# Fitting a nanobody to the helices and loops of Rhizobium DnaK suppressor protein

How can one binder satisfy a surface where charged side chains, exposed backbone and nonpolar patches lie side by side? This site on the DnaK suppressor protein from Rhizobium poses that problem: polar groups need partners when they lose water, while nonpolar ones need a close fit.

The target sequence is: MSEKMENRLKTLRADLQRRVSAIDADLAAALDPDSEDRVTQLENDQVLMEMRKEAREQIISIDAALERLNHGSFGRCVRCLDPIDPGRLEAIPYTPYCVTCARLAG

The starting nanobody is: EVQLVESGGRLVRTGGSLRLSCAASGFTFSGNTMGWFRQAPGKEREVVAAINASGSNTWHADFVKGRFTISRDNAKNTVYLQMNSLKPEDTAVYYCAAVVVPPGPYGGALYYWGQGTQVTVSS

Computed backbone of the complex, before any changes:
């Protein structure tokens, strides 16, 4: 059970890291100073930077969830200690919150 | 700055009892979940027990259930671990932890750790 969840979290993490690396490569491509699409490229870069930021934040949450698995505390809300519903963990395996506490955080 | 100072660890015989204390400062103690973790030599750190901010809900790992009890005194900014029926397998460094949850939709939990207190249970 926990080995299956650990592998799922590691797979999600690897997918997100690949996305970050792809975005880094796109952002590292030099802007062509002769390009008539320069304004569009800068707007696209801003979107890519927001996508990268969100992926990095998800990676941070996944790493925290892996630590909870390692310590034996996975599956309980870190705020109230109630068990997190299994359906919620299936949908969002790295969530630290039950539904109630997630609403209070949002 | 957040400070967690554990005390009470010592050498005890199998079957003995011990009470650990953790004095907290540098944050709003009554607003945070607290826990006790332990780490035996060559093993990963593992959760022993946790208690929510008000003290109304507690959780204990199965390997200590019925033997250890977590509690807190919010007026004294202190969390306790009462350890009964101690076994040699309970020998470890015991750490107090404060669980701080940053704001945001993903919410990574952050732990602040004390320096630990050694509990040794002799046969």
């Amino acid at each position: 059970m926990s080995e299956k969840m650990e592998n799922r979290l590691k797979t999600l993490r690897a997918d997100l890291q690949r996305r970050v690396s792809a975005i880094d490569a796109d952002l590292a491509a030099a802007l062509d100073p002769d390009s008539e699409d320069r304004v569009t490229q800068l707007e696209n870069d801003q979107v890519l930077m927001e996508m990268r930021k969100e992926a990095r934040e998800q990676i941070i949450s996944i790493d925290a969830a892996l630590e909870r698995l390692n310590h034996g505390s996975f599956g309980r809300c870190v705020r109230c200690l109630d068990p997190i519903d299994p359906g919620r963990l299936e949908a969002i395996p790295y969530t630290p919150y039950c539904v109630t506490c997630a609403r209070l955080a949002g | 700055e957040v400070q967690l100072v554990e005390s009470g660890g010592r050498l005890v015989r199998t079957g003995g009892s011990l009470r650990l204390s953790c004095a907290a400062s540098g944050f709003t103690f009554s607003g945070n979940t607290m826990g006790w973790f332990r780490q035996a030599p060559g093993k990963e750190r593992e959760v022993v027990a946790a208690i929510n901010a008000s003290g109304s809900n507690t959780w204990h790992a199965d390997f200590v259930k019925g033997r250890f009890t977590i509690s807190r005194d919010n007026a004294k900014n202190t969390v306790y671990l009462q350890m009964n029926s101690l076994k040699p397998e309970d020998t470890a460094v015991y750490y107090c932890a404060a669980v701080v949850v940053p704001p945001g939709p993903y919410g990574g939990a952050l732990y602040y750790w004390g320096q630990g207190t050694q509990v040794t249970v002799s046969s």

All structures and binding effects here are computed, so experiments might show something different. Numbering runs sequentially along each chain, with no antibody scheme, and residues belong to the nanobody unless marked as the target's. Each step alters the parent, the best design so far.

## 1. Pro102Arg

What does a long, positive side chain do in CDR3, where Pro102 only grazes target Tyr97?

The replacement is predicted to be harmless but no help, so the parent stays. The Arg102 backbone hydrogen-bonds to target Tyr97, and that of Gly107 to target Ser61. The new charge finds no partner, which may explain the tie.

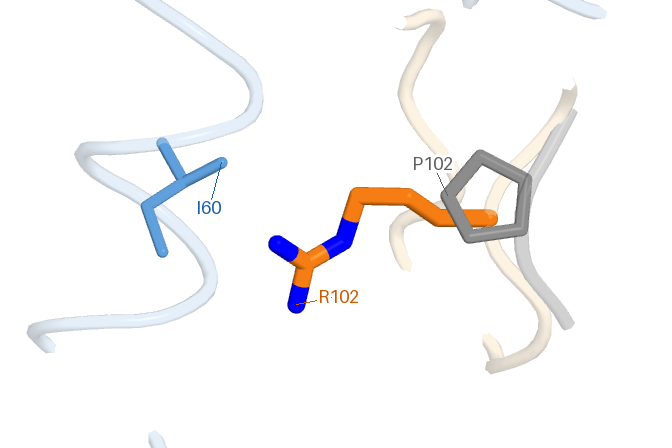
Pro102Arg near target Ile60, with the old side chain gray, the new one orange and the target blue. Throughout, dashed lines are the polar contacts of just the one model drawn; a bond that most other predictions lack is treated as absent in the text.

## 2. Asn57Asp

Asn57 in CDR2 hydrogen-bonds to target Asp82 and the backbone of target Cys80. What happens when its amide becomes an acid?

The variant is a far poorer predicted binder, with no reliable placement on the target. Aspartate probably fails because it cannot donate a side-chain hydrogen bond and brings negative charge beside target Asp82.

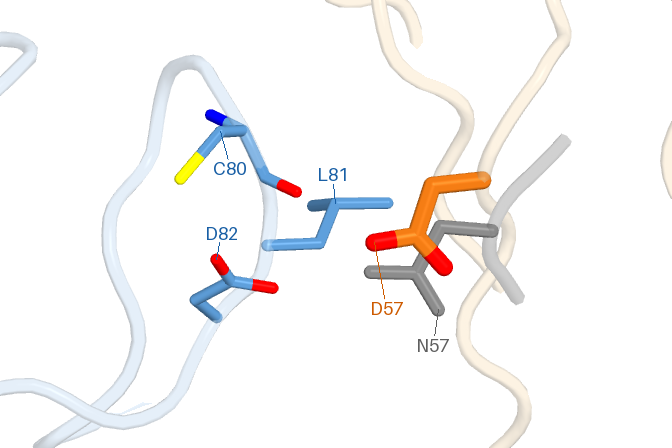
Asn57Asp beside target Cys80, Leu81 and Asp82.

## 3. Gly107Ala

Gly107 in CDR3 brushes target Ser61, Pro96 and Tyr97. Does adding a methyl group matter?

The calculation has no preference, and glycine stays. Ala107 makes only faint contact with target Ser61 and Pro96, while Tyr106 loses its hydrogen bond to target Glu54. The methyl seems to fit without adding useful packing.

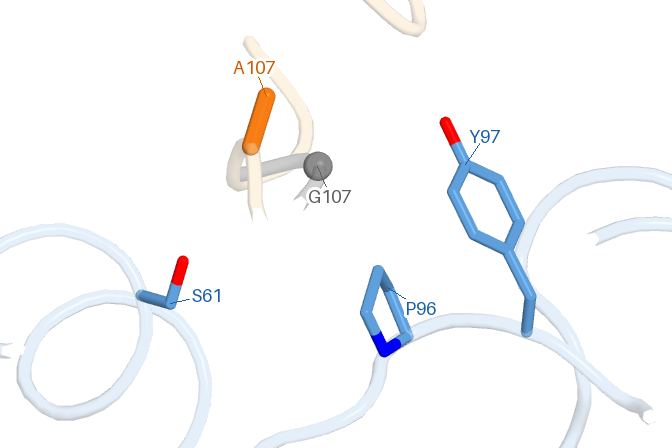
Gly107Ala with target Ser61, Pro96 and Tyr97.

## 4. Asn57His + Tyr106Leu

How do these two replacements fare together? Asn57 bonds to target Cys80 and Asp82. Tyr106 in CDR3 lies against target Glu54, Gln58 and Tyr94, hydrogen-bonding to the first two and, through its backbone, to target Ser61.

The pair is strongly disfavored by the calculation, and no dependable complex emerges. Histidine may misplace the CDR2 hydrogen bonds, and leucine lacks tyrosine's ring and hydroxyl, but their effects cannot be separated.

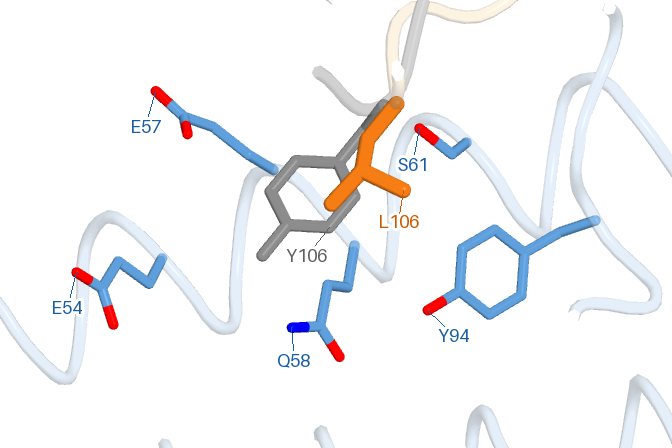
Tyr106Leu among target Glu54, Gln58, Ser61 and Tyr94.

## 5. Ala109Val

Ala109 in CDR3 rests against target Val78. What does a larger, branched side chain change?

The variant is about as good a predicted binder as the parent, which is retained. Val109 meets the same target valine, so the extra carbons appear to be accommodated without reaching anything new.

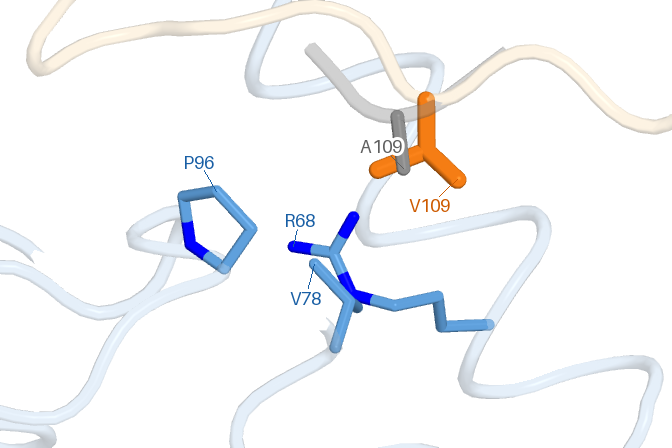
Ala109Val near target Arg68, Val78 and Pro96.

## 6. Asn52Met + Tyr106Thr

Asn52 in CDR2 leans on target Leu81, while Tyr106 spans target Glu54, Gln58 and Tyr94. What follows from lengthening one and shortening the other?

The combination is predicted to be harmful, and its binding geometry is uncertain. Threonine is probably too short to reproduce the ring's contacts, though methionine could also crowd target Leu81.

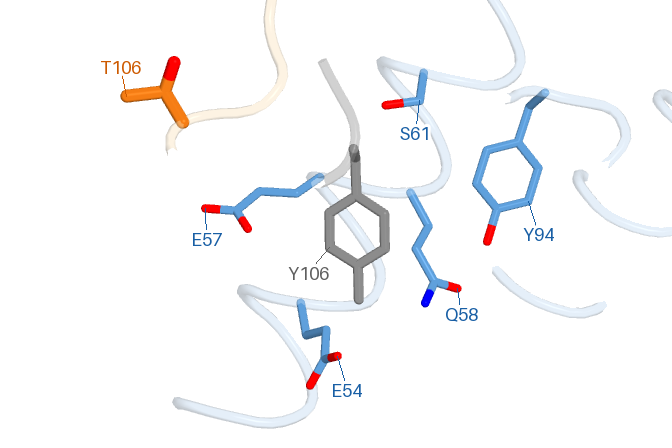
Tyr106Thr laid onto the parent's pose, near target Glu54, Gln58 and Tyr94.

## 7. Tyr106Asp + Gly108Ala

What if Tyr106, against target Glu54, Gln58 and Tyr94, becomes an acid, while Gly108, which skims target Ser61 and Ala64, gains a methyl?

This variant is a better predicted binder and becomes the parent. Ala108 packs against target Ile60. Asp106 keeps only the backbone bond to target Ser61, and Val101 loses contact with target Val78. Alanine's packing and reduced flexibility may outweigh those losses, although neither replacement is tested alone.

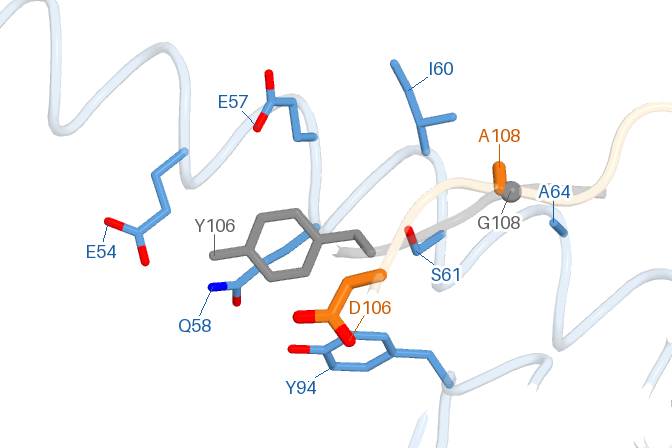
Tyr106Asp + Gly108Ala with target Glu54, Gln58, Ile60, Ser61 and Ala64.

## 8. Ile51Asp + Ala109Lys

Ile51 in CDR2 scarcely reaches target Leu81, and Ala109 sits on target Val78. How do charges behave at these positions?

The calculation strongly disfavors them and gives no trustworthy pose. Lysine may force a charge against a nonpolar patch, while aspartate may disturb the nanobody's own core. Either could be responsible.

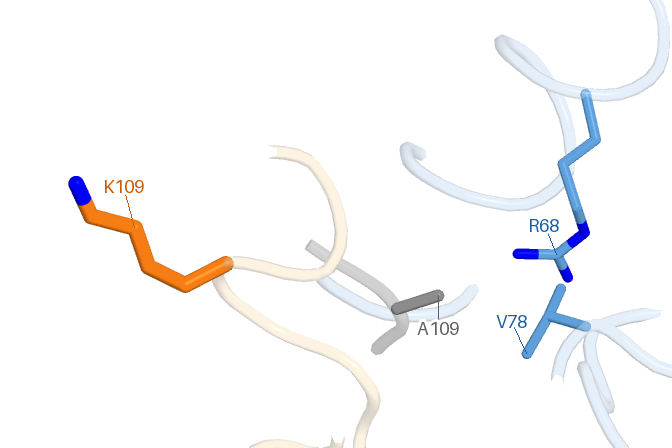
Ala109Lys laid onto the parent's pose, beside target Arg68 and Val78.

## 9. Trp59Tyr + Asp106Tyr

Trp59 in CDR2 lies against target Arg76, and Asp106 holds target Ser61 through its backbone. What does tyrosine do at both positions?

The pair is predicted to be helpful and is carried forward. Tyr59 keeps the contact with target Arg76. Tyr106 hydrogen-bonds to target Glu54 and packs against target Glu54, Glu57, Gln58 and Tyr94, while Ala108 adds contact with target Ser61. A neutral ring plausibly suits this acidic stretch better than aspartate, though Tyr59 may contribute too.

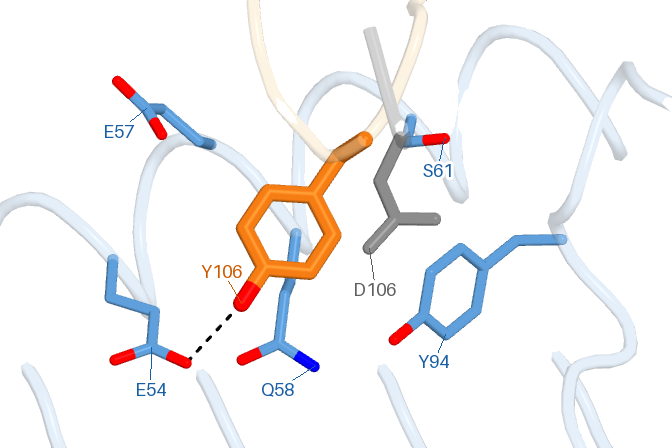
Asp106Tyr among target Glu54, Glu57, Gln58, Ser61 and Tyr94.

## 10. Thr33His

Thr33 in CDR1 hydrogen-bonds to the backbone of target Val78 and Arg79. Can histidine serve the same role?

The replacement is predicted to be very harmful, leaving no convincing bound arrangement. Histidine can form hydrogen bonds, but its ring is probably too bulky for a spot where a small hydroxyl approaches the target's main chain.

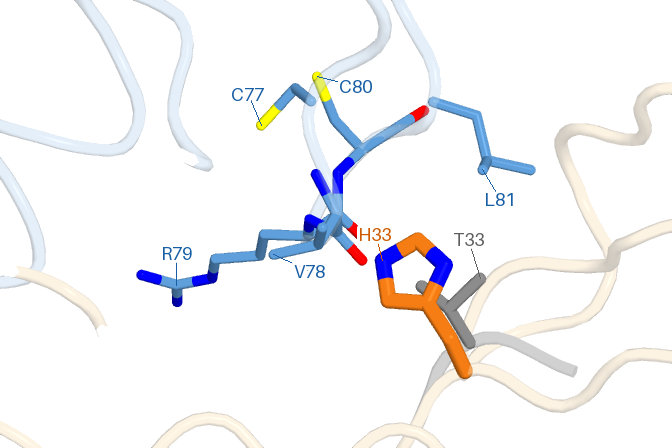
Thr33His beside the target stretch from Cys77 to Leu81.

## 11. Thr33Arg + Tyr106Ile

Thr33 bonds to the target backbone at Val78 and Arg79, and Tyr106 covers the target helix around Glu54. How do arginine and isoleucine compare?

Together they make a much poorer predicted binder that cannot be placed with confidence. As in step 10, bulk at position 33 may be enough to explain this, but isoleucine also removes the aromatic ring and its hydroxyl.

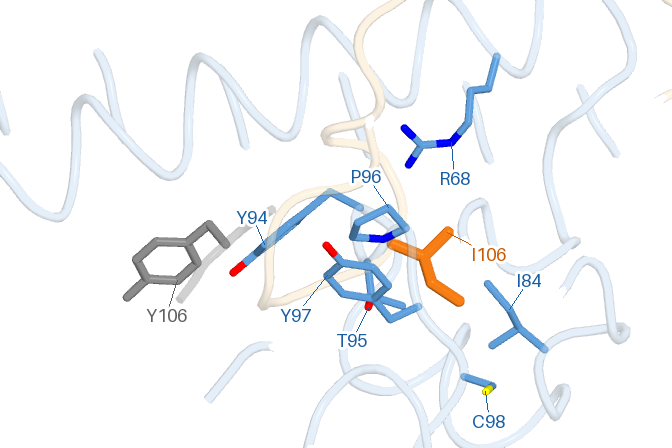
Tyr106Ile laid onto the parent's pose, with target residues including Tyr94, Pro96 and Tyr97.

## 12. Pro102Arg

In the present parent, Pro102 has no consistent contact with the target. What does arginine do in this setting?

It is favored by the calculation and joins the parent. Arg102 forms a salt bridge with target Glu57 and lies against target Ile60, while Tyr111 gains a hydrogen bond to target Ser73. The same replacement makes no difference in step 1, whose parent lacks Tyr59 and Ala108. Those changes may position CDR3 so that arginine can reach the helix.

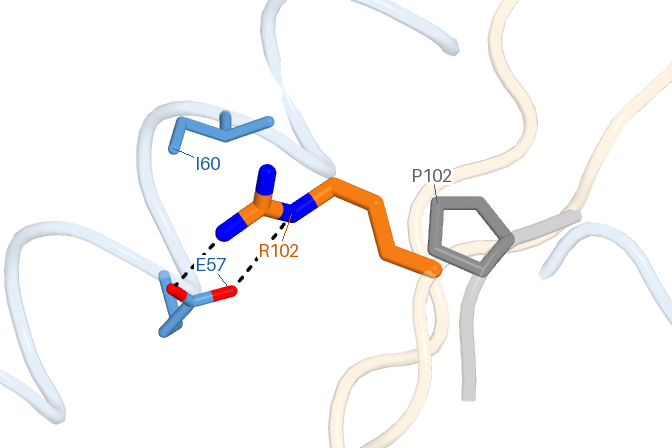
Pro102Arg with target Glu57 and Ile60.

## 13. Thr58Leu + Arg102Lys

Thr58 in CDR2 lightly touches target Leu81, and Arg102 engages target Glu57 and Ile60. What comes of pairing a leucine with a different positive residue?

The result is a poorer predicted binder. Leu58 remains at the fringe of target Leu81, Lys102 only grazes target Glu57 and Tyr97, and Ala108 loses its packing against target Ser61. Arginine's reach and broad guanidinium group may matter beyond its charge, although a cost from leucine cannot be excluded.

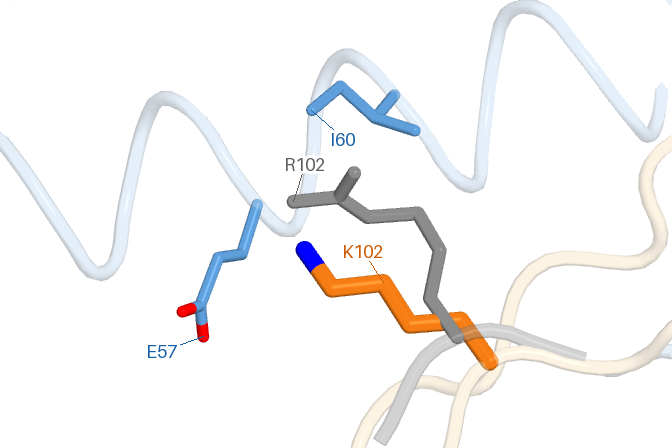
Arg102Lys with target Glu57 and Ile60.

## 14. Gly107Pro

Gly107 makes glancing contact with target Ser61 and Pro96. What happens when the most flexible residue becomes the most constrained?

Proline is predicted to be helpful and is kept. It nestles against target Pro96 and Tyr97, and its backbone hydrogen-bonds to target Ser61 as Tyr106 gives up that bond. The ring likely fills space and restrains the loop in a way that alanine, tried in an earlier parent, does not.

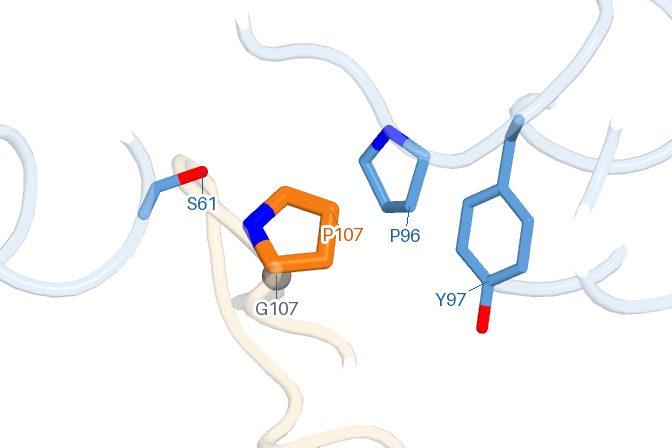
Gly107Pro with target Ser61, Pro96 and Tyr97.

## 15. Tyr106Asp + Ala109Gly

Tyr106 contacts target Glu54, Glu57, Gln58 and Tyr94, and Ala109 meets target Val78. What is the effect of making both smaller?

The calculation disfavors this by a wide margin. Neither new residue keeps a stable contact with the target. Since Asp106 is part of a favored pair in step 7, its charge is unlikely to be the whole explanation. Glycine may loosen the loop, or losing tyrosine may cost more beside Pro107.

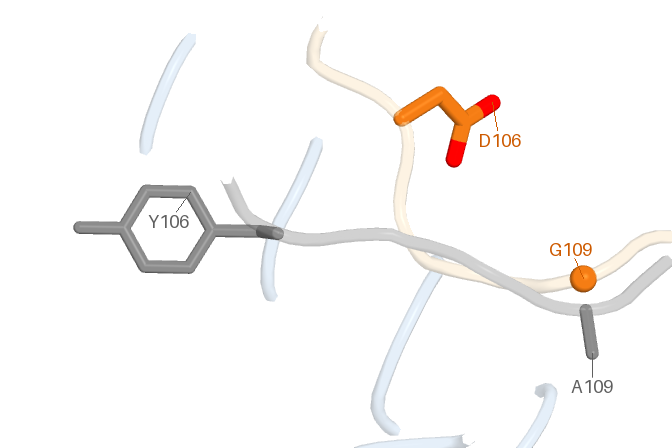
Tyr106Asp + Ala109Gly, with the parent laid onto the variant's pose and no target residues drawn.

## 16. Val101Met + Pro107Tyr

Val101 in CDR3 touches target Tyr97, while Pro107 sits against target Pro96 and Tyr97 and bonds to target Ser61. How does this patch respond to larger side chains?

The pair is predicted to be harmful, so the parent stands. Those contacts persist, with Met101 also reaching target Pro96 and Tyr107 reaching target Ala105. The contacts do not explain the decline, which may reflect lost loop rigidity.

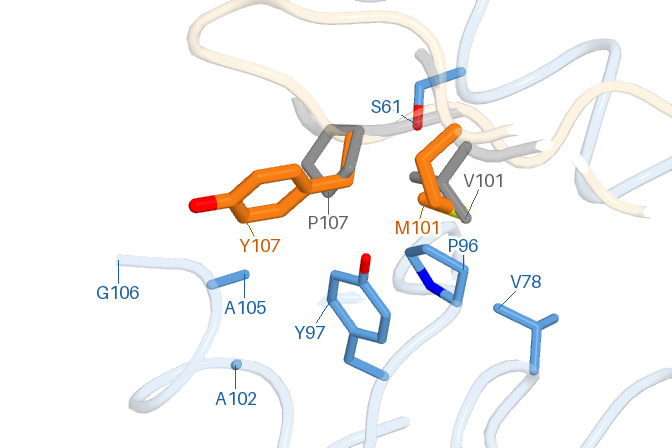
Val101Met + Pro107Tyr near target Ser61, Val78, Pro96, Tyr97 and Ala105.

## What this target wants from a binder

The best design comes from step 14 and is a far better predicted binder than the start, with a confidently modelled interface. It carries Trp59Tyr + Pro102Arg + Gly107Pro + Gly108Ala.

Its sequence is: EVQLVESGGRLVRTGGSLRLSCAASGFTFSGNTMGWFRQAPGKEREVVAAINASGSNTYHADFVKGRFTISRDNAKNTVYLQMNSLKPEDTAVYYCAAVVVRPGPYPAALYYWGQGTQVTVSS

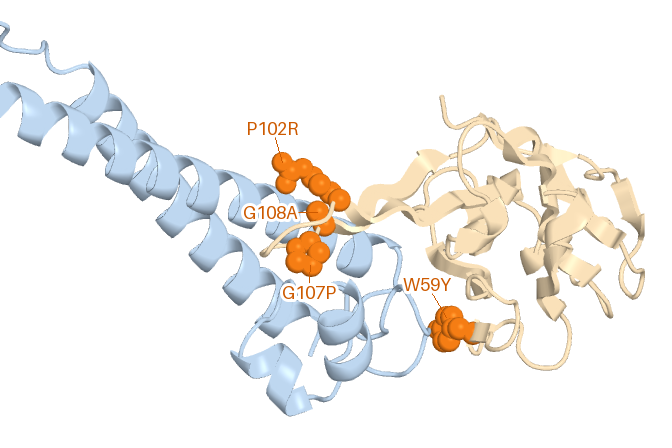
The final complex, with the target pale blue, the nanobody pale orange and side chains that differ from the start as orange spheres.

Along the target loop from Arg76 to Asp82, the predictions favor small, neutral hydrogen-bonding residues, Thr33 and Asn57, facing the backbone. Around them, an aromatic ring at position 59 meets target Arg76, Ala50 and Asn52 cover target Leu81, and Val99 and a small nonpolar residue at position 109 cover target Val78.

Against the target helix and nearby Pro96 and Tyr97, the predictions favor a CDR3 with arginine at 102, tyrosine at 106, proline at 107 and alanine at 108. Arg102 and Ala108 both rest on target Ile60. The salt bridge to target Glu57 is absent from the final model, so arginine's packing may matter as well as its charge.

Phe37, Val47, Tyr111 and Trp113 surround target His71, and Glu44 hydrogen-bonds to target Asn70, though no step tests alternatives there.

The clearest things to avoid, according to the calculation, are bulk at position 33 and negative charge at 57. Paired replacements also suggest caution with charges at 51 or 109, glycine at 109, lysine at 102, and extra bulk at 101 and 107. Most pairs that remove Tyr106 are disfavored, but step 7 shows that its predicted value depends on the surrounding loop.